# Side-chain replacements in a nanobody against abasic site processing protein

Target, abasic site processing protein (possibly a single domain): MPGRLFLTAPIPALAAELGVPAAGLADEPPRANIAPGQQIVTLTEAGLVPMRWGIVPVGRVNARGRPVMEMLVNARSETVFDKSAFAGTGRAVVPVNGWYEWTGEKRRKTAWRIAPVGGGFLYFAAITDLWQAPGGMQVAQVATLTCPPNGDVGPVHHRMGVLLARKDIQTWLTSGEEAVRPLMRPWPDGRLQVTQAGDVDWSAP

Starting nanobody: QVQLVESGGALVQPGGSLRLSCAASGFTIRGMIVRWYRQAPGKEREWVAGMSPDGSYTSYEDSVKGRFTISRDDARNTVYLQMNSLKPEDTAVYYCNVVGYEPYWGQGTQVTVSS

This is the structural model for those sequences.
Amino acid sequence: MPGRLFLTAPIPALAAELGVPAAGLADEPPRANIAPGQQIVTLTEAGLVPMRWGIVPVGRVNARGRPVMEMLVNARSETVFDKSAFAGTGRAVVPVNGWYEWTGEKRRKTAWRIAPVGGGFLYFAAITDLWQAPGGMQVAQVATLTCPPNGDVGPVHHRMGVLLARKDIQTWLTSGEEAVRPLMRPWPDGRLQVTQAGDVDWSAP
Amino acid sequence: QVQLVESGGALVQPGGSLRLSCAASGFTIRGMIVRWYRQAPGKEREWVAGMSPDGSYTSYEDSVKGRFTISRDDARNTVYLQMNSLKPEDTAVYYCNVVGYEPYWGQGTQVTVSS
Repeated sequence: MPGRLFLTAPIPALAAELGVPAAGLADEPPRANIAPGQQIVTLTEAGLVPMRWGIVPVGRVNARGRPVMEMLVNARSETVFDKSAFAGTGRAVVPVNGWYEWTGEKRRKTAWRIAPVGGGFLYFAAITDLWQAPGGMQVAQVATLTCPPNGDVGPVHHRMGVLLARKDIQTWLTSGEEAVRPLMRPWPDGRLQVTQAGDVDWSAP
Repeated sequence: QVQLVESGGALVQPGGSLRLSCAASGFTIRGMIVRWYRQAPGKEREWVAGMSPDGSYTSYEDSVKGRFTISRDDARNTVYLQMNSLKPEDTAVYYCNVVGYEPYWGQGTQVTVSS
């Protein structure tokens, strides 16, 4: 399942592809190593906005009234609309150039880069939530949805992100749960390239 | 010179079996993803089967599950596809694909299932 992303294309290029303004994100640097808990570029009905990657499920707080720091970076598409923990979440899209998965044993892990054949963007289906802290401050949170892997991803991981075709993004963002359920399926085979990633500095932001 | 060479494609009757081989030279397949694809006339190339770098995970396109088996022999540097209970719909050129830092493709081998 996606636990490390990259978005290295200029945000103005992404914004043009999506037909939305780049807004305050136009100068975002290329990001080869996006980790859980970081702010990530997220598409909503209101346009491109930053959100924290990771959702604290509804109603869970610590003794100080702060969210339990056990956040969920992904949610399983098979059950997301049926779980009370995700009741009241909105829908969003997380655009990327691709993501990473790992295979192998702890001392000899191989990183794999997963990206679209021919370059360009991938669009993860996502859910979003506003966490309201004591005192009324709100934190926008996003989690990507997962599904069983297609033939491209299966050799390196037993889950993949739910990927949306560009034409389905508006439906995902605006339609009811029954209309969007068919969109939560593995991406068609043959459209993702999966290659070893030997050139990434995992210590860099 | 890096090369993948498929063999074993033939004309067979429905219900028959074939075993395809894909021999790699100029590099080792150990630690790489191995896959089979096929392309029927007038159709796009489609994924058929895949296997993880260590061989512990296999997956198949729905229409071939239970009939086809991918395997690898890293010591012989070869990938296999055992095809059983063949149907006319399995008629295609079959391609071996091996992926490390870059993808390698074979030239393909023709499988024809016809009575």

Residues are numbered sequentially along each chain, not by an antibody scheme. The target site combines strand residues Trp112 and Gln193 to Gln196 with loops around Gly151 to Val156 and Asp189. The binder's CDR1 and CDR2 cover Trp112 and Pro155, while CDR3 lies against Thr195 and Gln196.

All structures and effects on binding are computed predictions, not measurements. Each variant is made from the parent sequence, the best design so far, and compared with it.

## p.Gly31Ser and p.Glu102Thr

Binder Gly31 in CDR1 hydrogen-bonds through its backbone to target Gln196, and Glu102 in CDR3 grazes target Thr195. In this variant, predicted recognition is poorer than in the parent sequence. No reliable pose emerges, so contacts cannot explain the loss.

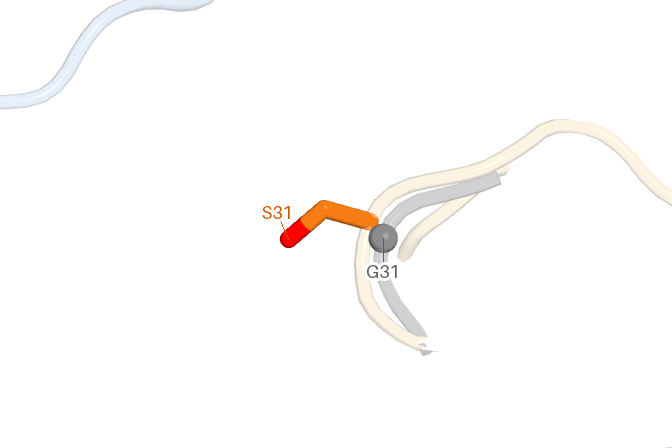
The p.Gly31Ser site, with old residue gray and new orange; target residues, blue in close-ups, are too distant to draw here. Throughout, dashed lines are the polar contacts of just the one model drawn; the text counts only contacts that most of the models share.

## p.Ile33Val and p.Tyr57Leu

Binder Ile33 in CDR1 nestles among target Trp112, Pro155, Val156 and Val194, while Tyr57 in CDR2 covers target Gly154 and Pro155. Modelled binding worsens, and the placement is uncertain. Both side chains shrink, possibly leaving this nonpolar patch less well covered.

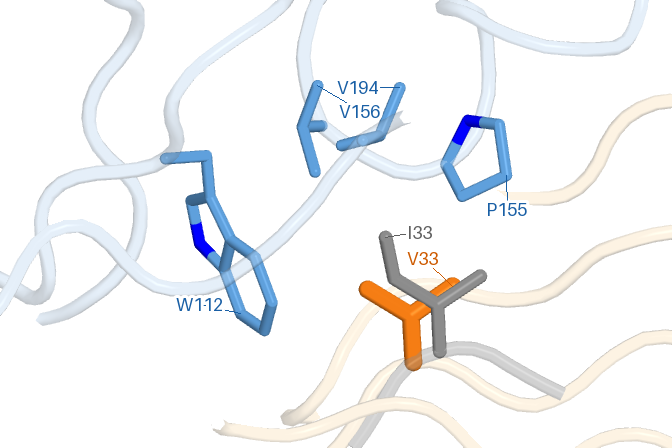
The p.Ile33Val replacement among target Trp112, Pro155, Val156 and Val194.

## p.Tyr57Phe and p.Tyr101Ile

Binder Tyr57 rests on target Gly154 and Pro155, and Tyr101 in CDR3 on target Gln196. The predicted outcome is a loss of affinity. With no dependable pose, either the lost hydroxyl at 57 or the branched residue at 101 could be responsible.

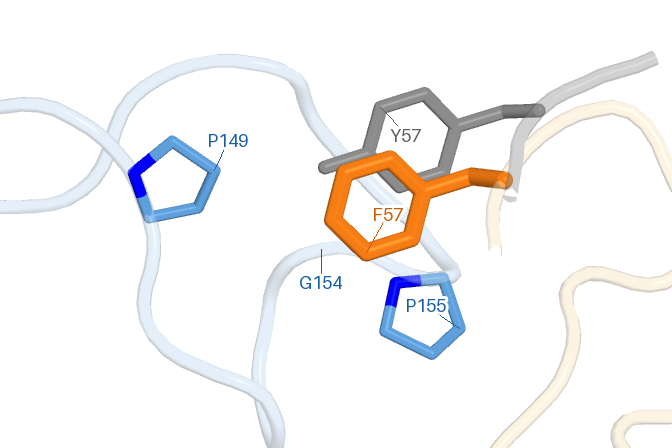
The p.Tyr57Phe replacement beside target Pro149, Gly154 and Pro155.

## p.Ser52Asp and p.Pro103Ser

Binder Ser52 in CDR2 sits against target Pro155, and Pro103 in CDR3 brushes target Thr195. The variant is predicted to bind worse and is dropped. Its pose is unresolved, but a charge beside the target's proline ring or a looser CDR3 might be costly.

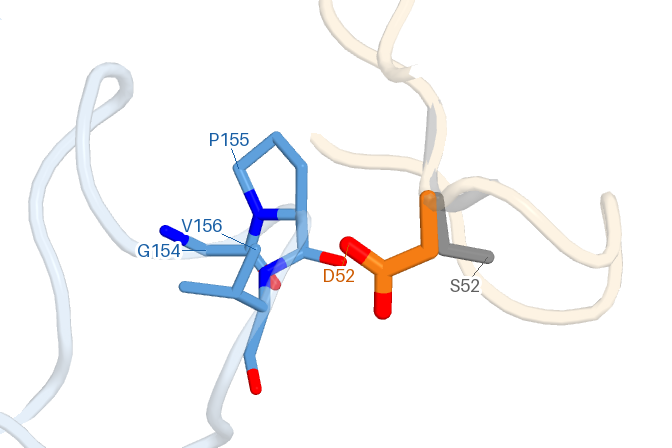
The p.Ser52Asp replacement overlaid on the parent pose, near target Gly154, Pro155 and Val156.

## p.Ile33Trp and p.Pro103Leu

Binder Ile33 fills the patch between target Trp112 and Pro155, whereas Pro103 hardly reaches target Thr195. Swapping in this pair is expected to leave a weaker binder. No clear placement results; the indole may be too bulky for the space that isoleucine occupies.

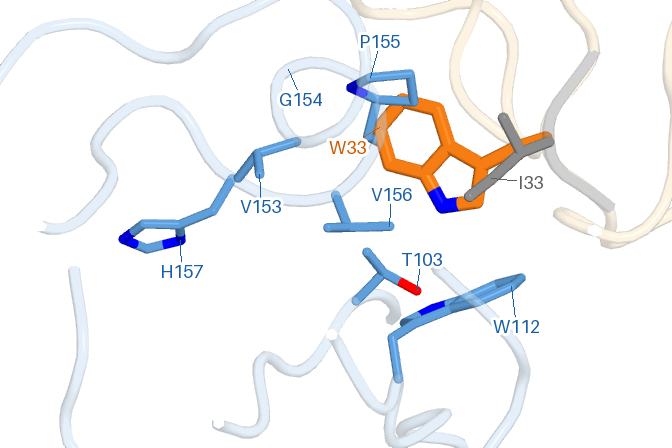
The p.Ile33Trp replacement overlaid on the parent pose, with target neighbours including Trp112, Pro155 and Val156.

## p.Gly100Leu and p.Tyr101Lys

In CDR3, Gly100 forms a backbone-to-backbone hydrogen bond with target Gln196, which binder Tyr101 also leans on. For predicted binding, the pair is detrimental. The pose is uncertain, but the backbone pairing may depend on glycine's conformational freedom.

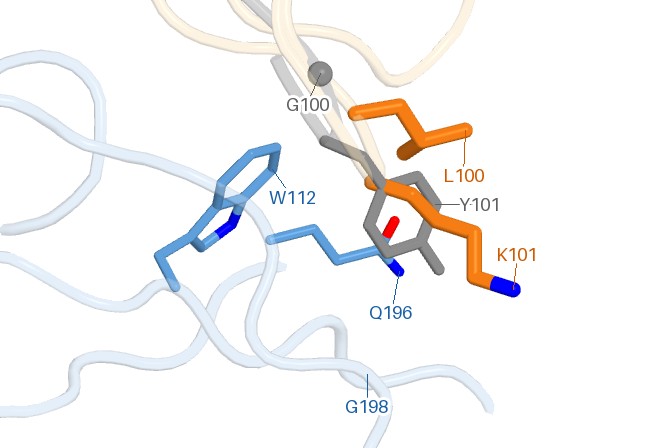
The p.Gly100Leu and p.Tyr101Lys replacements near target Trp112, Gln196 and Gly198.

## p.Arg35His and p.Gly100Leu

Binder Arg35 in CDR1 hydrogen-bonds to the backbone of target Asp152, and Gly100 to that of target Gln196. Computed recognition is poorer than in the parent sequence, with no trustworthy pose. Leucine at 100 is again a suspect, though it is not tested alone.

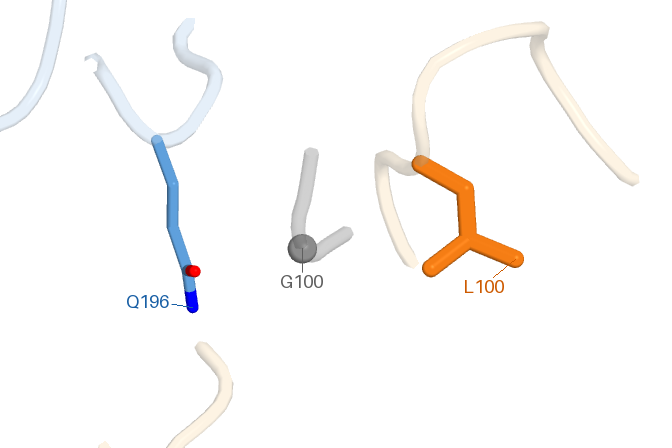
The p.Gly100Leu replacement overlaid on the parent pose, beside target Gln196.

## p.Arg35Lys and p.Tyr101Lys

Binder Arg35 bonds to the target's Asp152 backbone, and Tyr101 lies against target Gln196. Predicted binding improves, and this becomes the parent sequence. Lys35 has no lasting contact, and Lys101 only skims target Thr195 and Gln196, so the contacts do not explain the gain. Lysine at 101 appears tolerable, which casts more suspicion on p.Gly100Leu.

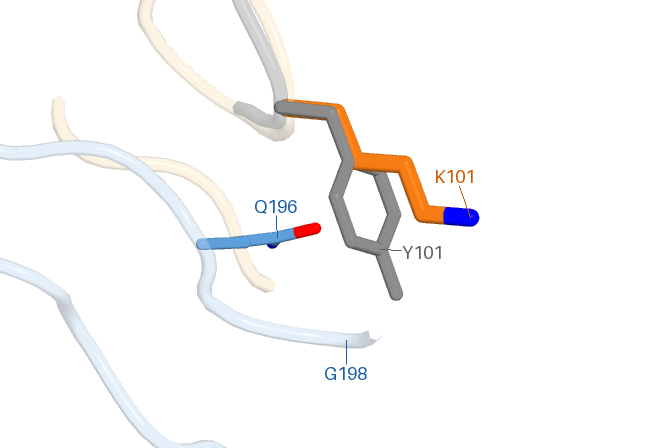
The p.Tyr101Lys replacement near target Gln196 and Gly198.

## p.Lys35Ser and p.Val99Ser

Binder Lys35 lacks a steady partner, while Val99 in CDR3 rests on target Thr195. The predicted outcome is a large gain of affinity, and both replacements are carried forward. Ser35 remains unengaged, but Ser99 hydrogen-bonds to the backbone of target Val194. A small hydroxyl suits an exposed strand backbone and plausibly drives the gain, although removing the lysine may also help.

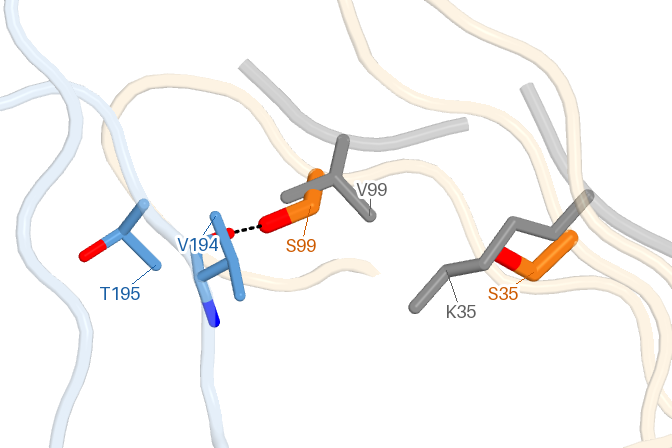
The p.Val99Ser and p.Lys35Ser replacements with target Val194 and Thr195.

## p.Ser52Gly and p.Glu102Ser

Binder Ser52 meets target Pro155, and Glu102 grazes target Thr195. The variant is dropped, as it is modelled to bind worse. Gly52 scarcely reaches Pro155, while Ser102 keeps the faint Thr195 contact. Lost packing at 52 is a likely cause, though a negative charge also disappears.

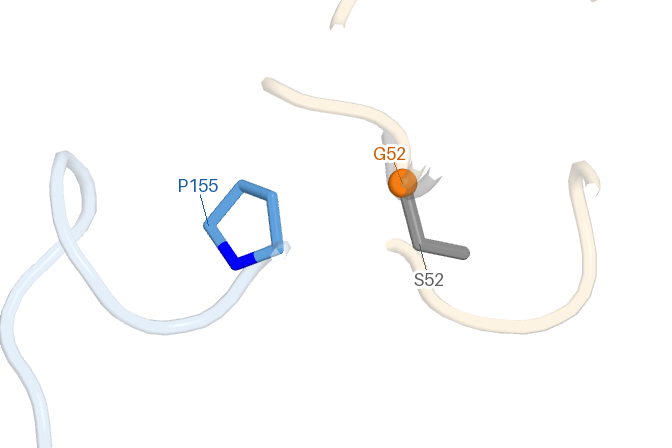
The p.Ser52Gly replacement beside target Pro155.

## p.Ser52Asp and p.Lys101Arg

Binder Ser52 lies on target Pro155, and Lys101 lightly touches target Thr195 and Gln196. These swaps are predicted to leave a far weaker binder, without a settled pose. This second loss involving Asp52 suggests that a carboxylate is poorly suited to that nonpolar surface.

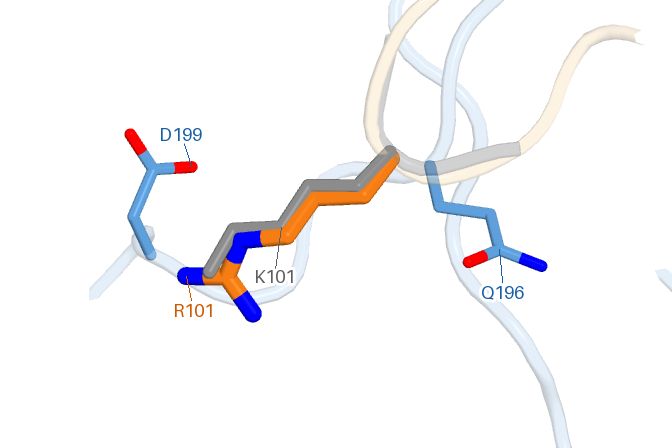
The p.Lys101Arg replacement overlaid on the parent pose, near target Gln196 and Asp199.

## p.Ser35Tyr and p.Glu102Asp

Binder Ser35 makes no persistent contact, and Glu102 only brushes target Thr195. As far as modelled binding goes, the pair is beneficial, and both join the parent sequence. Tyr35 lies against target Asp152 and hydrogen-bonds to its backbone, while Asp102 stays marginal. Tyrosine probably contributes more, since its rigid ring offers both reach and packing surface.

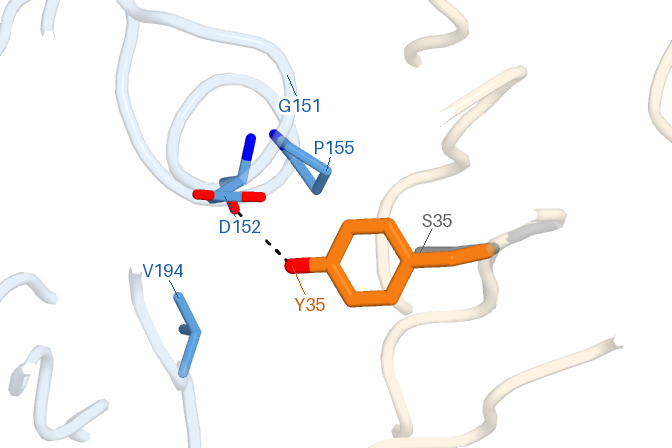
The p.Ser35Tyr replacement with target Gly151, Asp152, Pro155 and Val194.

## p.Gly31Leu and p.Gly100Asp

Both binder glycines make backbone hydrogen bonds to target Gln196. Predicted recognition is far poorer than in the parent sequence. Asp100 keeps its bond, but Leu31 loses its own and merely grazes target Trp112. A backbone bond that binder Lys101 makes to Gln196 in the current parent also disappears. The added side chains may crowd this close approach.

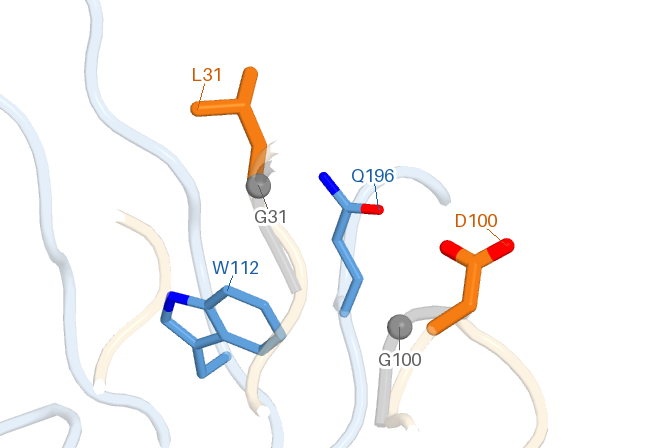
The p.Gly100Asp and p.Gly31Leu replacements near target Trp112 and Gln196.

## p.Tyr35Ile and p.Pro103Asn

Binder Tyr35 engages target Asp152, and Pro103 now rests on target Gln193. Computed binding worsens sharply, and no reliable pose remains. Isoleucine cannot supply the hydroxyl's hydrogen bond, and asparagine lacks proline's rigidity; either could matter.

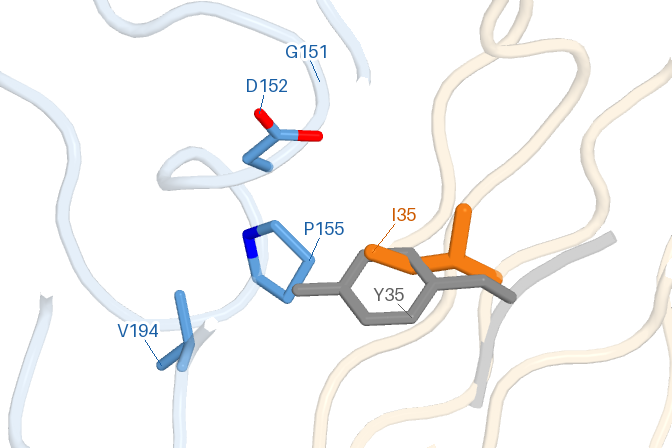
The p.Tyr35Ile replacement with target Gly151, Asp152, Pro155 and Val194.

## p.Gly31Asn and p.Ser52Leu

Binder Gly31 bonds to target Gln196, and Ser52 contacts target Pro155. The variant is predicted to bind far worse and is discarded. Its placement is unresolved, but both positions may have little room for larger residues.

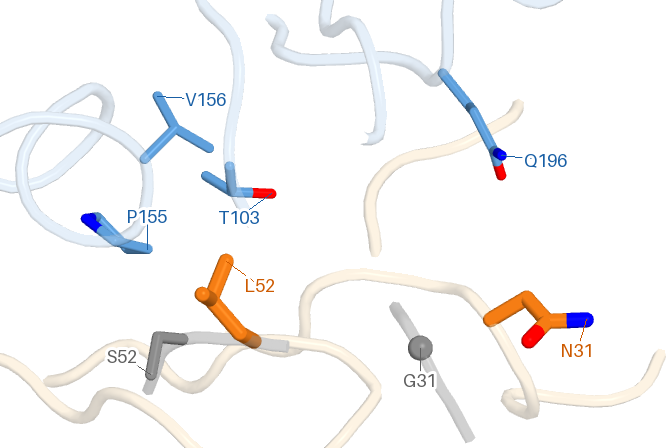
The p.Ser52Leu and p.Gly31Asn replacements near target Thr103, Pro155, Val156 and Gln196.

## p.Tyr35Lys and p.Tyr57Ile

Binder Tyr35 holds target Asp152, while Tyr57 covers target Gly154 and Pro155. Swapping both is expected to give a much weaker binder. Lys35 keeps the Asp152 contacts and reaches Pro155, but Ile57 only skims Gly154. Binder Ser99 and Lys101 also lose their bonds to target Val194 and Gln196, suggesting that one or both rings help seat the whole interface.

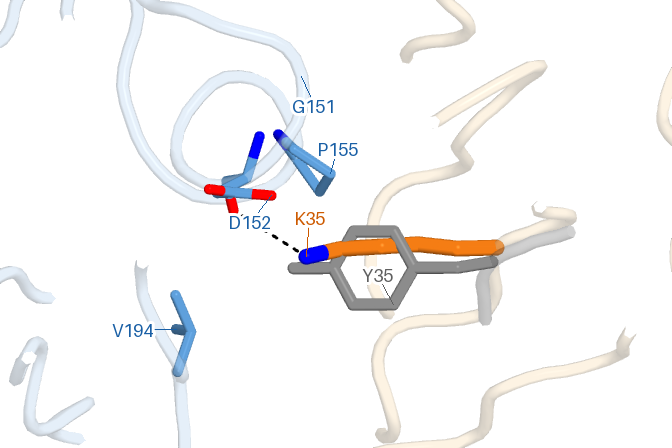
The p.Tyr35Lys replacement with target Gly151, Asp152, Pro155 and Val194.

## p.Tyr35Val and p.Gly100Thr

Binder Tyr35 and Gly100 bond to the target backbone at Asp152 and Gln196, respectively. For predicted binding, the pair is strongly detrimental and yields no dependable pose. Valine is probably too short to pack against Asp152, and branched threonine may strain CDR3.

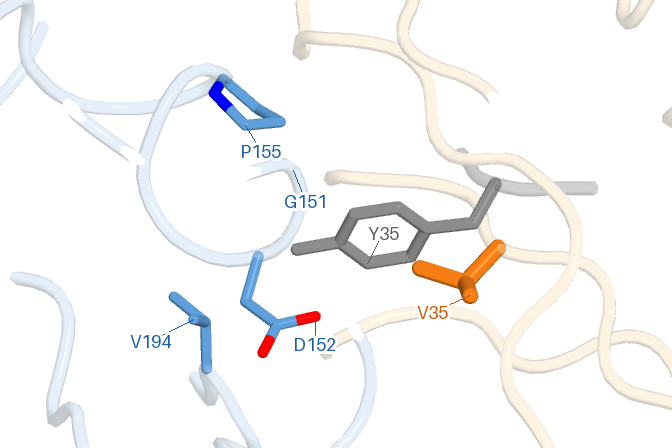
The p.Tyr35Val replacement with target Gly151, Asp152, Pro155 and Val194.

## p.Tyr35Arg and p.Pro103Ser

Binder Tyr35 meets target Asp152, and Pro103 lies on target Gln193. Modelled recognition is far poorer than in the parent sequence. Arg35 bonds to the backbones of target Gly151 and Asp152, but Ser103 only brushes target Thr195, and binder Ser99 and Lys101 lose their strand bonds. Extra bonding at the loop apparently cannot offset a loosened CDR3.

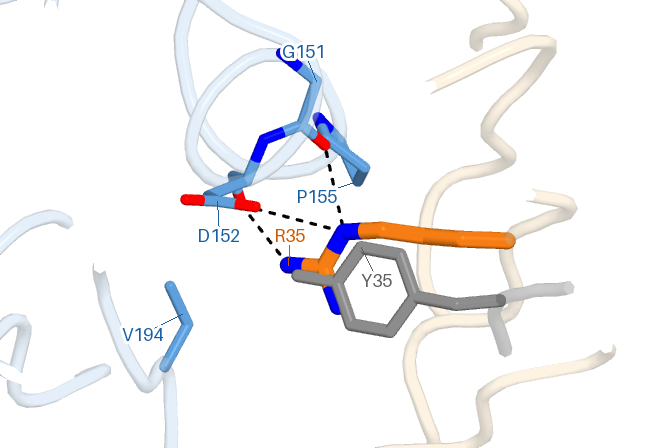
The p.Tyr35Arg replacement with target Gly151, Asp152, Pro155 and Val194.

## The design and its interface

The best design carries p.Arg35Tyr, p.Val99Ser, p.Tyr101Lys and p.Glu102Asp. Its predicted binding is far better than that of the start, and its interface is modelled with confidence.

Final nanobody: QVQLVESGGALVQPGGSLRLSCAASGFTIRGMIVYWYRQAPGKEREWVAGMSPDGSYTSYEDSVKGRFTISRDDARNTVYLQMNSLKPEDTAVYYCNVSGKDPYWGQGTQVTVSS

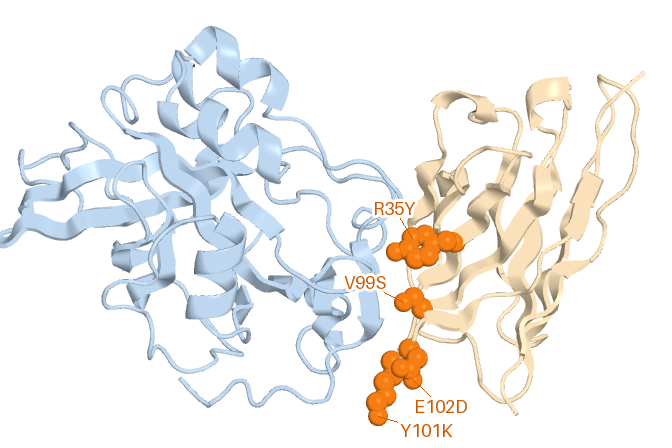
The whole final complex, with target pale blue, binder pale orange and side chains that differ from the start as orange spheres.

The predictions favor a binder that covers the target's nonpolar patch and hydrogen-bonds to the backbone nearby. Binder Ile33 supplies a medium-sized hydrophobic side chain, supported by Pro53 on target Trp112 and by small Ser52 and aromatic Tyr57 on target Pro155. Framework Trp47 covers target Gly151 and Asp189, and binder Tyr35 reaches target Asp152.

Along the target's Gln193 to Gln196 strand, the favored binder has a small hydroxyl at 99, glycines at 31 and 100, and proline at 103. Its Lys101 bonds through the backbone, while Asp102 is peripheral.

Because replacements come in pairs, these individual preferences are inferences. The predictions argue against enlarging the glycines, resizing Ile33, placing charge or bulk at 52, or giving up the rings at 35, 57 and 103.